A nanobody against a peptidoglycan-binding membrane protein

The target is a peptidoglycan-binding membrane protein from Actinomycetes, or possibly one domain of it.

Target sequence: MLRRGSEGAEVVELELRLTQVGLYSRKAAGHYDEGVEDAVAAYQWQRGVQVAEHGVYDLVTRERLESETSQP

Starting nanobody sequence: EVQLVESGGGVVQPGGSLRLSCAASGFTIEDYALYWYRQAAGIERELIASIFNPYATYYVDSVKGRFTISRDNSENTMYLQMNSLRAEDTGLYYCAAAHKRRATVNDENAIDYWGQGTLVTVSS

Predicted structure:
Amino acid sequence: MLRRGSEGAEVVELELRLTQVGLYSRKAAGHYDEGVEDAVAAYQWQRGVQVAEHGVYDLVTRERLESETSQP
Amino acid sequence: EVQLVESGGGVVQPGGSLRLSCAASGFTIEDYALYWYRQAAGIERELIASIFNPYATYYVDSVKGRFTISRDNSENTMYLQMNSLRAEDTGLYYCAAAHKRRATVNDENAIDYWGQGTLVTVSS
């Protein structure tokens, strides 16, 4: 589970996968900031992912995003 | 007070273009997903396009490639550019907003605010 304030390699991977689906265009810096949060929420919205917390990269969101993207 | 006010509707010939605006007051659209619905005579109001942010949009098949939804947070306004208009595009066009923390791409039940509508007539 990643959220606002998370940092590191898992955040870099998230940013690159969101780039693959066209929802993120900034450099993958490995910081879960407001921009990453908005992009995760946009993904959940666009795909109709049911989540407990919008903008939080939970297991359901991760499984969906990984199913349609390539490991960067 | 919260308001969504549509404008830009009118009468246009088939093949023509119109640009609709939806101006928001009483809240900041940055925190909201925004939607265009239309209602033709005798049918239910239907979603036609929606936008979460500049990169995340949705269109129903009947308008893809002809309509473009956009938003300008600095003007607190959403737009719908309608090209290649057809008679079946005639109807009352509503804008709507749902807070991003609850919004879904097409669930009308999540909508917080509705406009009053602007009429588009495509006459042959």

All structures and effects on binding are computed, not measured, and may be mistaken.

The first candidate changes the nanobody's Arg102 to Lys, in CDR3, where the arginine only grazes target His54. It ranks about level with the starting design, which remains the current lead. Lysine keeps both the positive charge and the marginal contact.

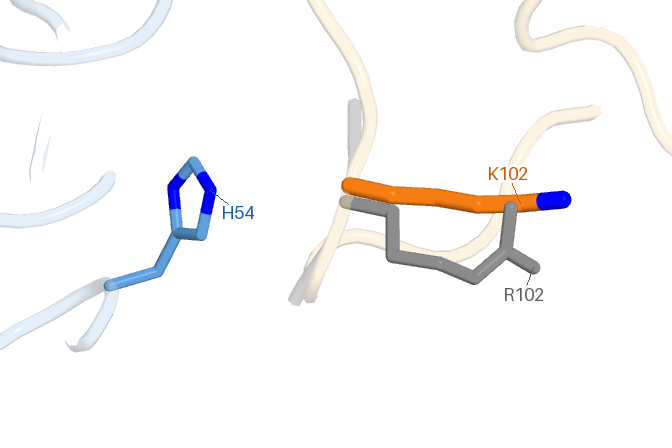
Arg102 to Lys beside target His54, with the old side chain gray, the new one orange and the target residue blue. Each close-up shows one of several predicted models, with close polar atoms joined by dashes; the description keeps to bonds found in a majority of the models.

In CDR2, Ile51 to Met alters a residue in faint contact with target Trp45. The candidate ranks worse. Methionine is just as peripheral, and although binder Val105 gains contacts, the salt bridge from binder Lys100 to target Asp38 disappears, which may account for the drop.

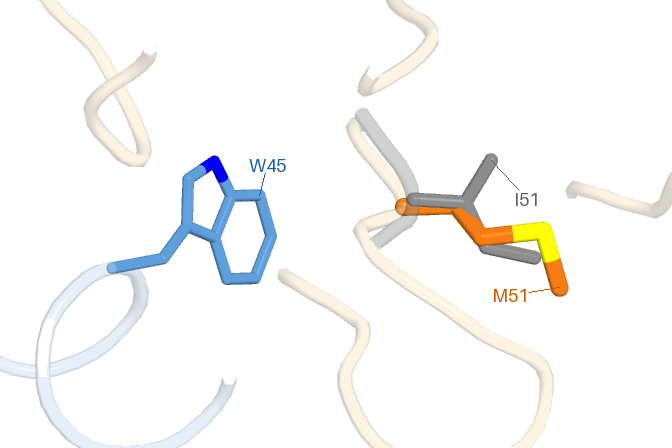
Ile51 to Met, with target Trp45.

Phe52 to Leu replaces a CDR2 ring that rests against target Ala41, Ala42 and Trp45. This ranks far worse. The pose shifts, leaving leucine against Trp45 and His54, and the hydrogen bonds from binder Tyr35 to target Trp45 and binder Asn53 to target Asp38 are lost while other contacts form. A broad ring probably helps hold the nanobody in register on this helix.

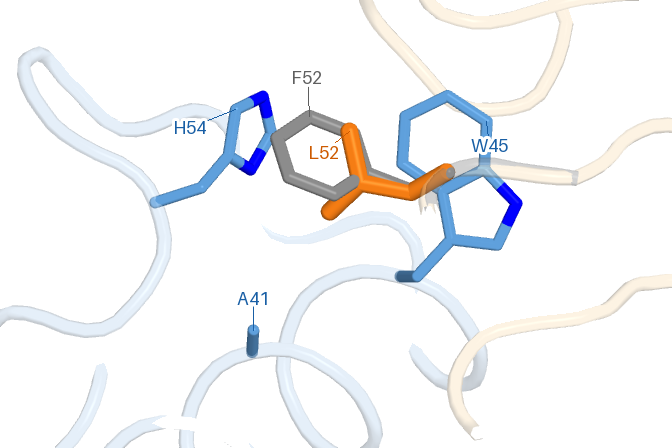
Phe52 to Leu, with the old binder laid onto the new pose beside target Ala41, Trp45 and His54.

Arg102 to Tyr puts an aromatic ring at the CDR3 position that skims target His54. The ranking is essentially unchanged. Tyrosine also makes little contact, which may explain the tolerance, although binder Tyr55 loses its hydrogen bond to target Ser25.

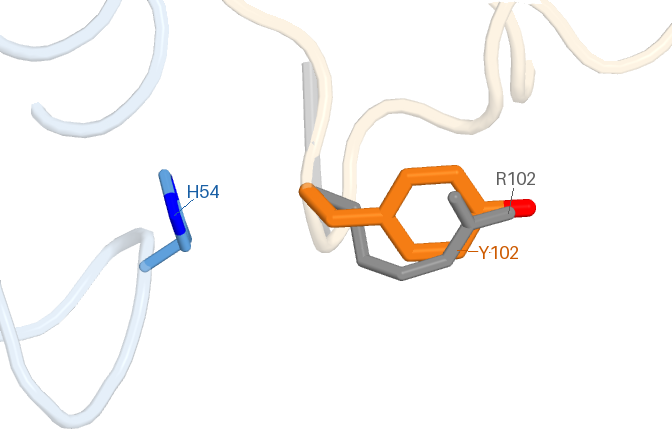
Arg102 to Tyr, with target His54.

The next mutation is Ala56 to Phe, in CDR2, where the alanine methyl lies against target Trp45. It ranks far worse than the current lead. The nanobody can no longer be placed reliably on the target, suggesting that there is no room here for a ring.

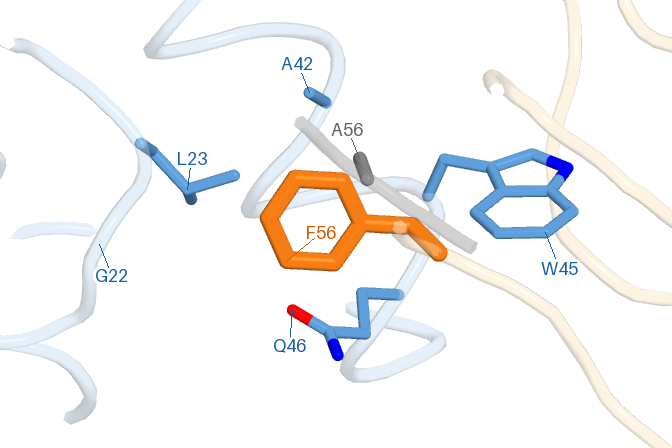
Ala56 to Phe among target Gly22, Leu23, Ala42, Trp45 and Gln46.

Phe52 to Trp enlarges the binder ring that covers target Ala41, Ala42 and Trp45. The candidate ranks about the same and is not carried forward. Tryptophan covers the same residues and adds a hydrogen bond to target Asp38, so the aromatic face seems to matter more than the extra bond.

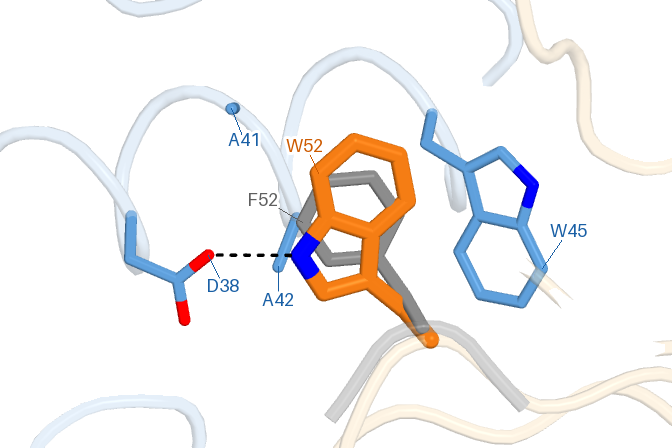
Phe52 to Trp, with target Asp38, Ala41, Ala42 and Trp45.

In CDR1, Ala33 to Phe changes another small residue that sits against target Trp45. The result ranks far worse. No dependable binding arrangement is predicted, plausibly because the phenyl ring needs the space that the target's indole occupies.

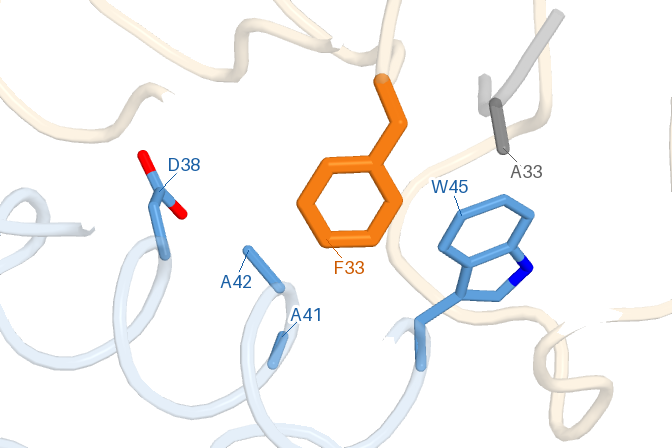
Ala33 to Phe, with target Asp38, Ala41, Ala42 and Trp45.

Ala56 to Ile exchanges the CDR2 methyl touching target Trp45 for a branched aliphatic chain. This candidate ranks far worse, and its placement is uncertain. As with phenylalanine, size is the likely obstacle, however well a hydrophobic group might otherwise suit tryptophan.

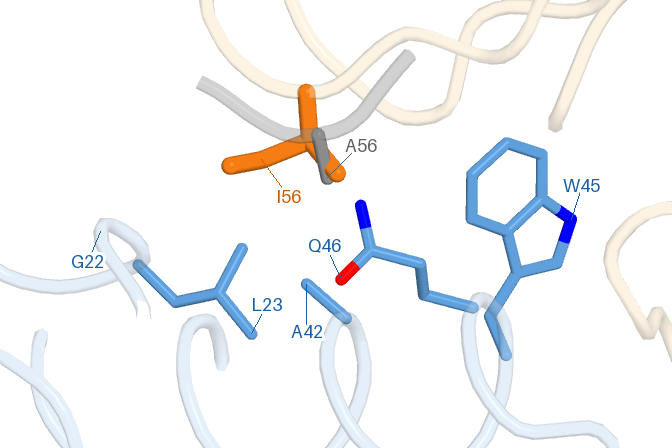
Ala56 to Ile among target Gly22, Leu23, Ala42, Trp45 and Gln46.

Ser50 to Met lengthens a CDR2 side chain that also abuts target Trp45. It ranks far worse. The prediction does not settle on a trustworthy complex, and the fit around the indole may be too close even for flexible methionine.

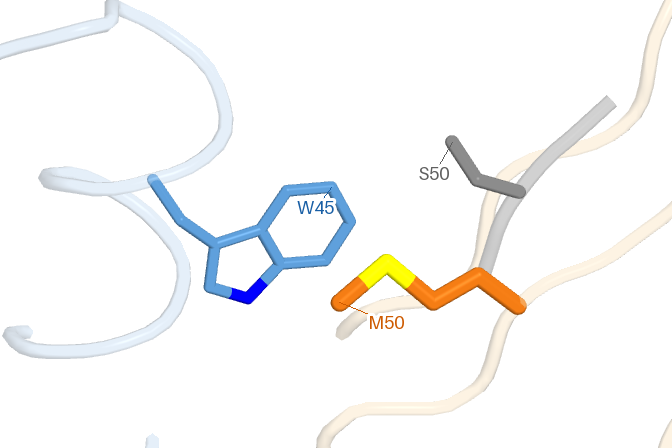
Ser50 to Met, with target Trp45.

Arg101 to Gly removes the side chain from a CDR3 residue that has a backbone hydrogen bond with target His54. The candidate ranks worse. That bond survives, so the contacts do not explain the result, though a looser loop or the lost positive charge could contribute.

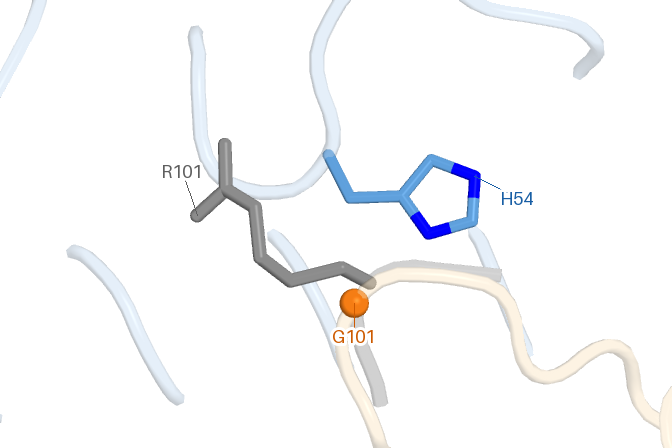
Arg101 to Gly, with target His54.

Arg101 to Tyr gives the same binder position, hydrogen-bonded to target His54, a large neutral side chain. This ranks far worse than the current lead. Again the backbone bond persists, and binder Val105 even gains one with target Trp45. The cause is unclear, but bulk alone apparently cannot stand in for arginine.

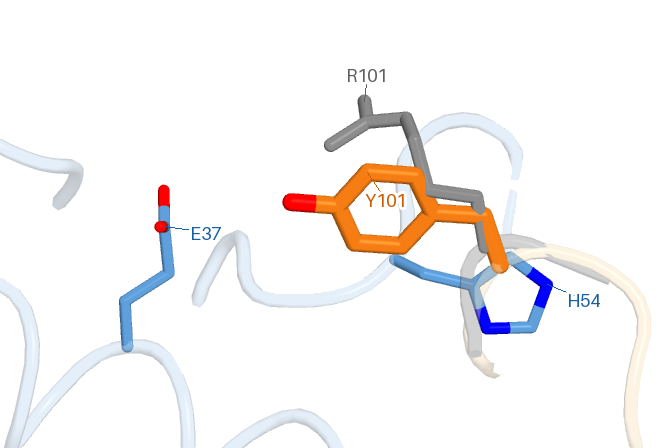
Arg101 to Tyr, with target Glu37 and His54.

Phe52 to Val puts a short, branched side chain where the binder's ring meets target Ala41, Ala42 and Trp45. It ranks far worse, with no reliable docking geometry. Valine probably cannot span the patch that both phenylalanine and tryptophan cover.

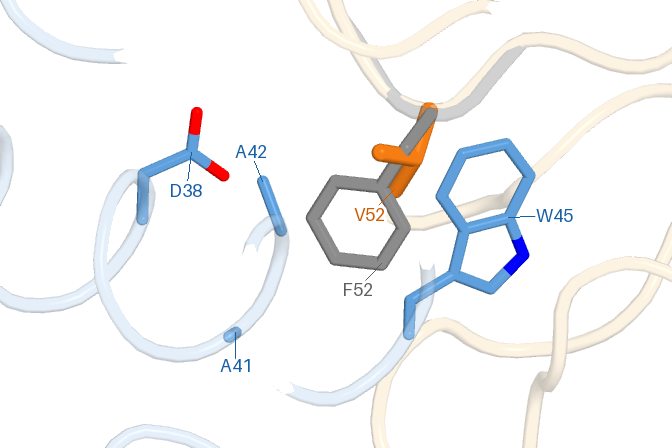
Phe52 to Val, with the variant laid onto the earlier design's pose beside target Asp38, Ala41, Ala42 and Trp45.

Tyr55 to Leu alters a CDR2 residue that leans on target Leu23 and hydrogen-bonds to Ser25. The candidate ranks better and replaces the starting design as the current lead. Leucine gives up the hydrogen bond but contacts both Leu23 and Tyr24, suggesting that this target loop rewards nonpolar fit more than a polar link.

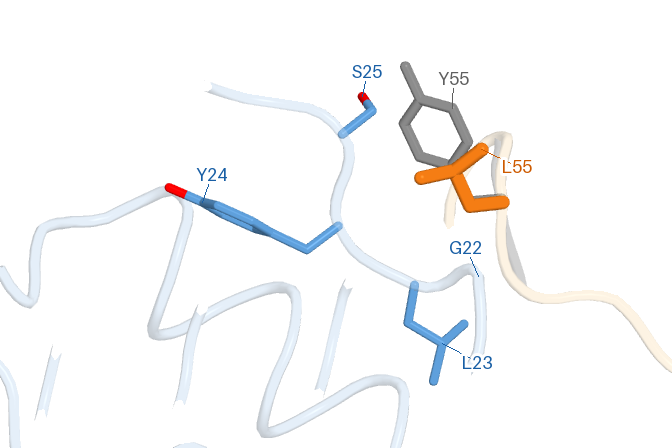
Tyr55 to Leu, with target Gly22, Leu23, Tyr24 and Ser25.

With Leu55 in place, Arg102 to Lys is applied again at the CDR3 position that brushes target His54. This time it ranks better and joins the current lead. Lysine still hardly reaches His54, and the contacts do not show why the mutation fares differently in this background.

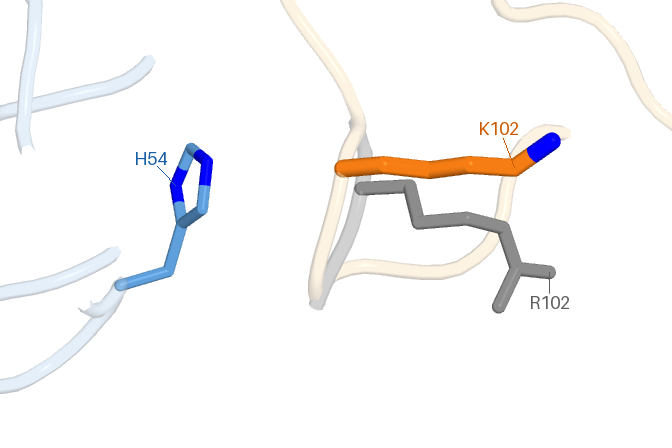
Arg102 to Lys, drawn beside target His54.

Ala56 to Gly deletes the CDR2 methyl that meets target Trp45. The candidate ranks far worse. Glycine makes only glancing contact with target Ala42, Trp45 and Gln46, while binder Tyr35 loses its hydrogen bond to Trp45 and binder Phe52 trades target Ala42 for His54. Since larger residues also fare poorly, alanine appears to match the available space, and it may steady the loop too.

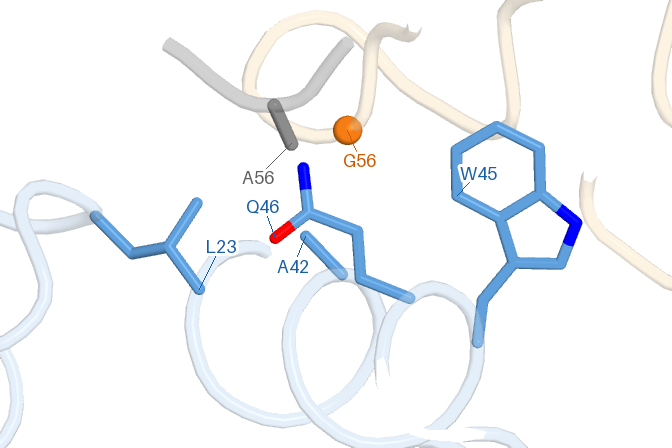
Ala56 to Gly, with target Leu23, Ala42, Trp45 and Gln46.

In CDR3, Thr104 to Met changes a residue linked to target Trp45 by a backbone hydrogen bond. It ranks better and is kept. Methionine preserves that bond and lies against target Gly48, while binder Val105 gains contact with target Gln46 and binder Arg101 loses its bond to target His54. The longer nonpolar chain probably helps by covering backbone that glycine leaves exposed.

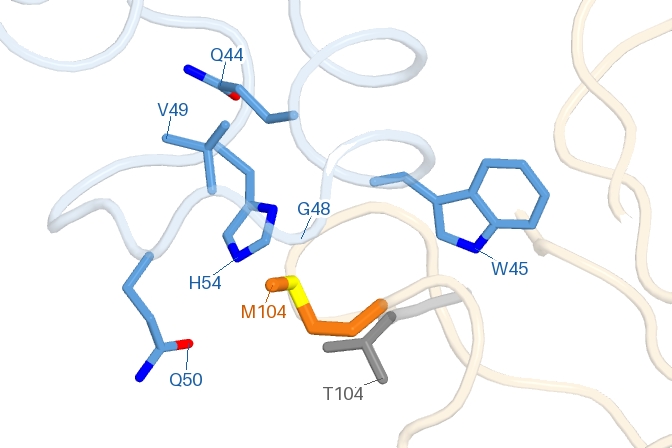
Thr104 to Met among target Gln44, Trp45, Gly48, Val49, Gln50 and His54.

Leu55 to Thr places a shorter, more polar residue where the binder contacts target Leu23 and Tyr24. This ranks far worse than the current lead. Threonine scarcely reaches target Gly22 and Leu23, and the lost nonpolar contact likely outweighs the restored bond between binder Arg101 and target His54.

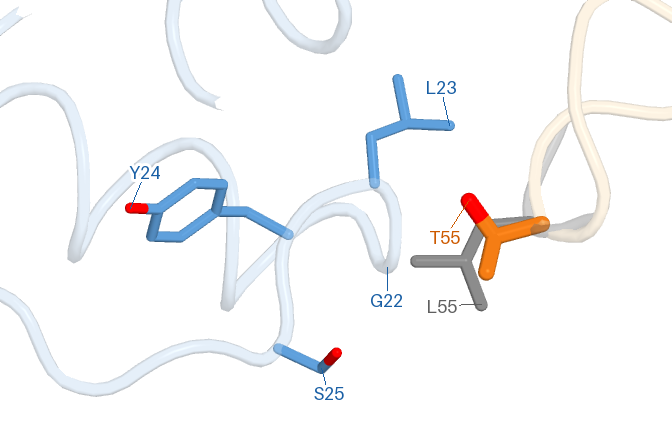
Leu55 to Thr, with target Gly22, Leu23, Tyr24 and Ser25.

The best design overall combines Tyr55 to Leu, Arg102 to Lys and Thr104 to Met. It ranks far better than the start, and its interface is predicted with confidence.

Final nanobody sequence: EVQLVESGGGVVQPGGSLRLSCAASGFTIEDYALYWYRQAAGIERELIASIFNPLATYYVDSVKGRFTISRDNSENTMYLQMNSLRAEDTGLYYCAAAHKRKAMVNDENAIDYWGQGTLVTVSS

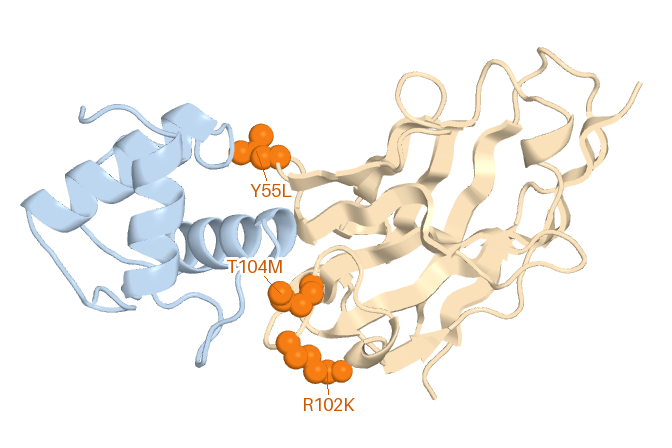
The final complex, with the target pale blue, the binder pale orange and the side chains that differ from the start as orange spheres.

The predictions favor a binder that closely surrounds target Trp45. The nanobody does so with small side chains at Ala33, Ser50 and Ala56, a hydrogen bond from Tyr35, nonpolar contact from Val105, and an aromatic ring at position 52, either Phe or Trp, that also covers target Ala41 and Ala42. Around this core, binder Asn53 and Lys100 engage target Asp38, and backbone hydrogen bonds join binder Thr57 to target Gln46 and binder residues 104 and 105 to Trp45.

Against the target's loops, the predictions prefer nonpolar side chains with enough reach: leucine at binder position 55 for target Leu23 and Tyr24, and methionine at 104 for target Gly48. They also favor arginine at binder position 101 and, once Leu55 is present, lysine at 102, for reasons the contacts leave open. The changes they disfavor are bulky residues at 33, 50 or 56, glycine at 56, methionine at 51, a smaller aliphatic residue at 52, a short polar one at 55, and glycine or tyrosine at 101.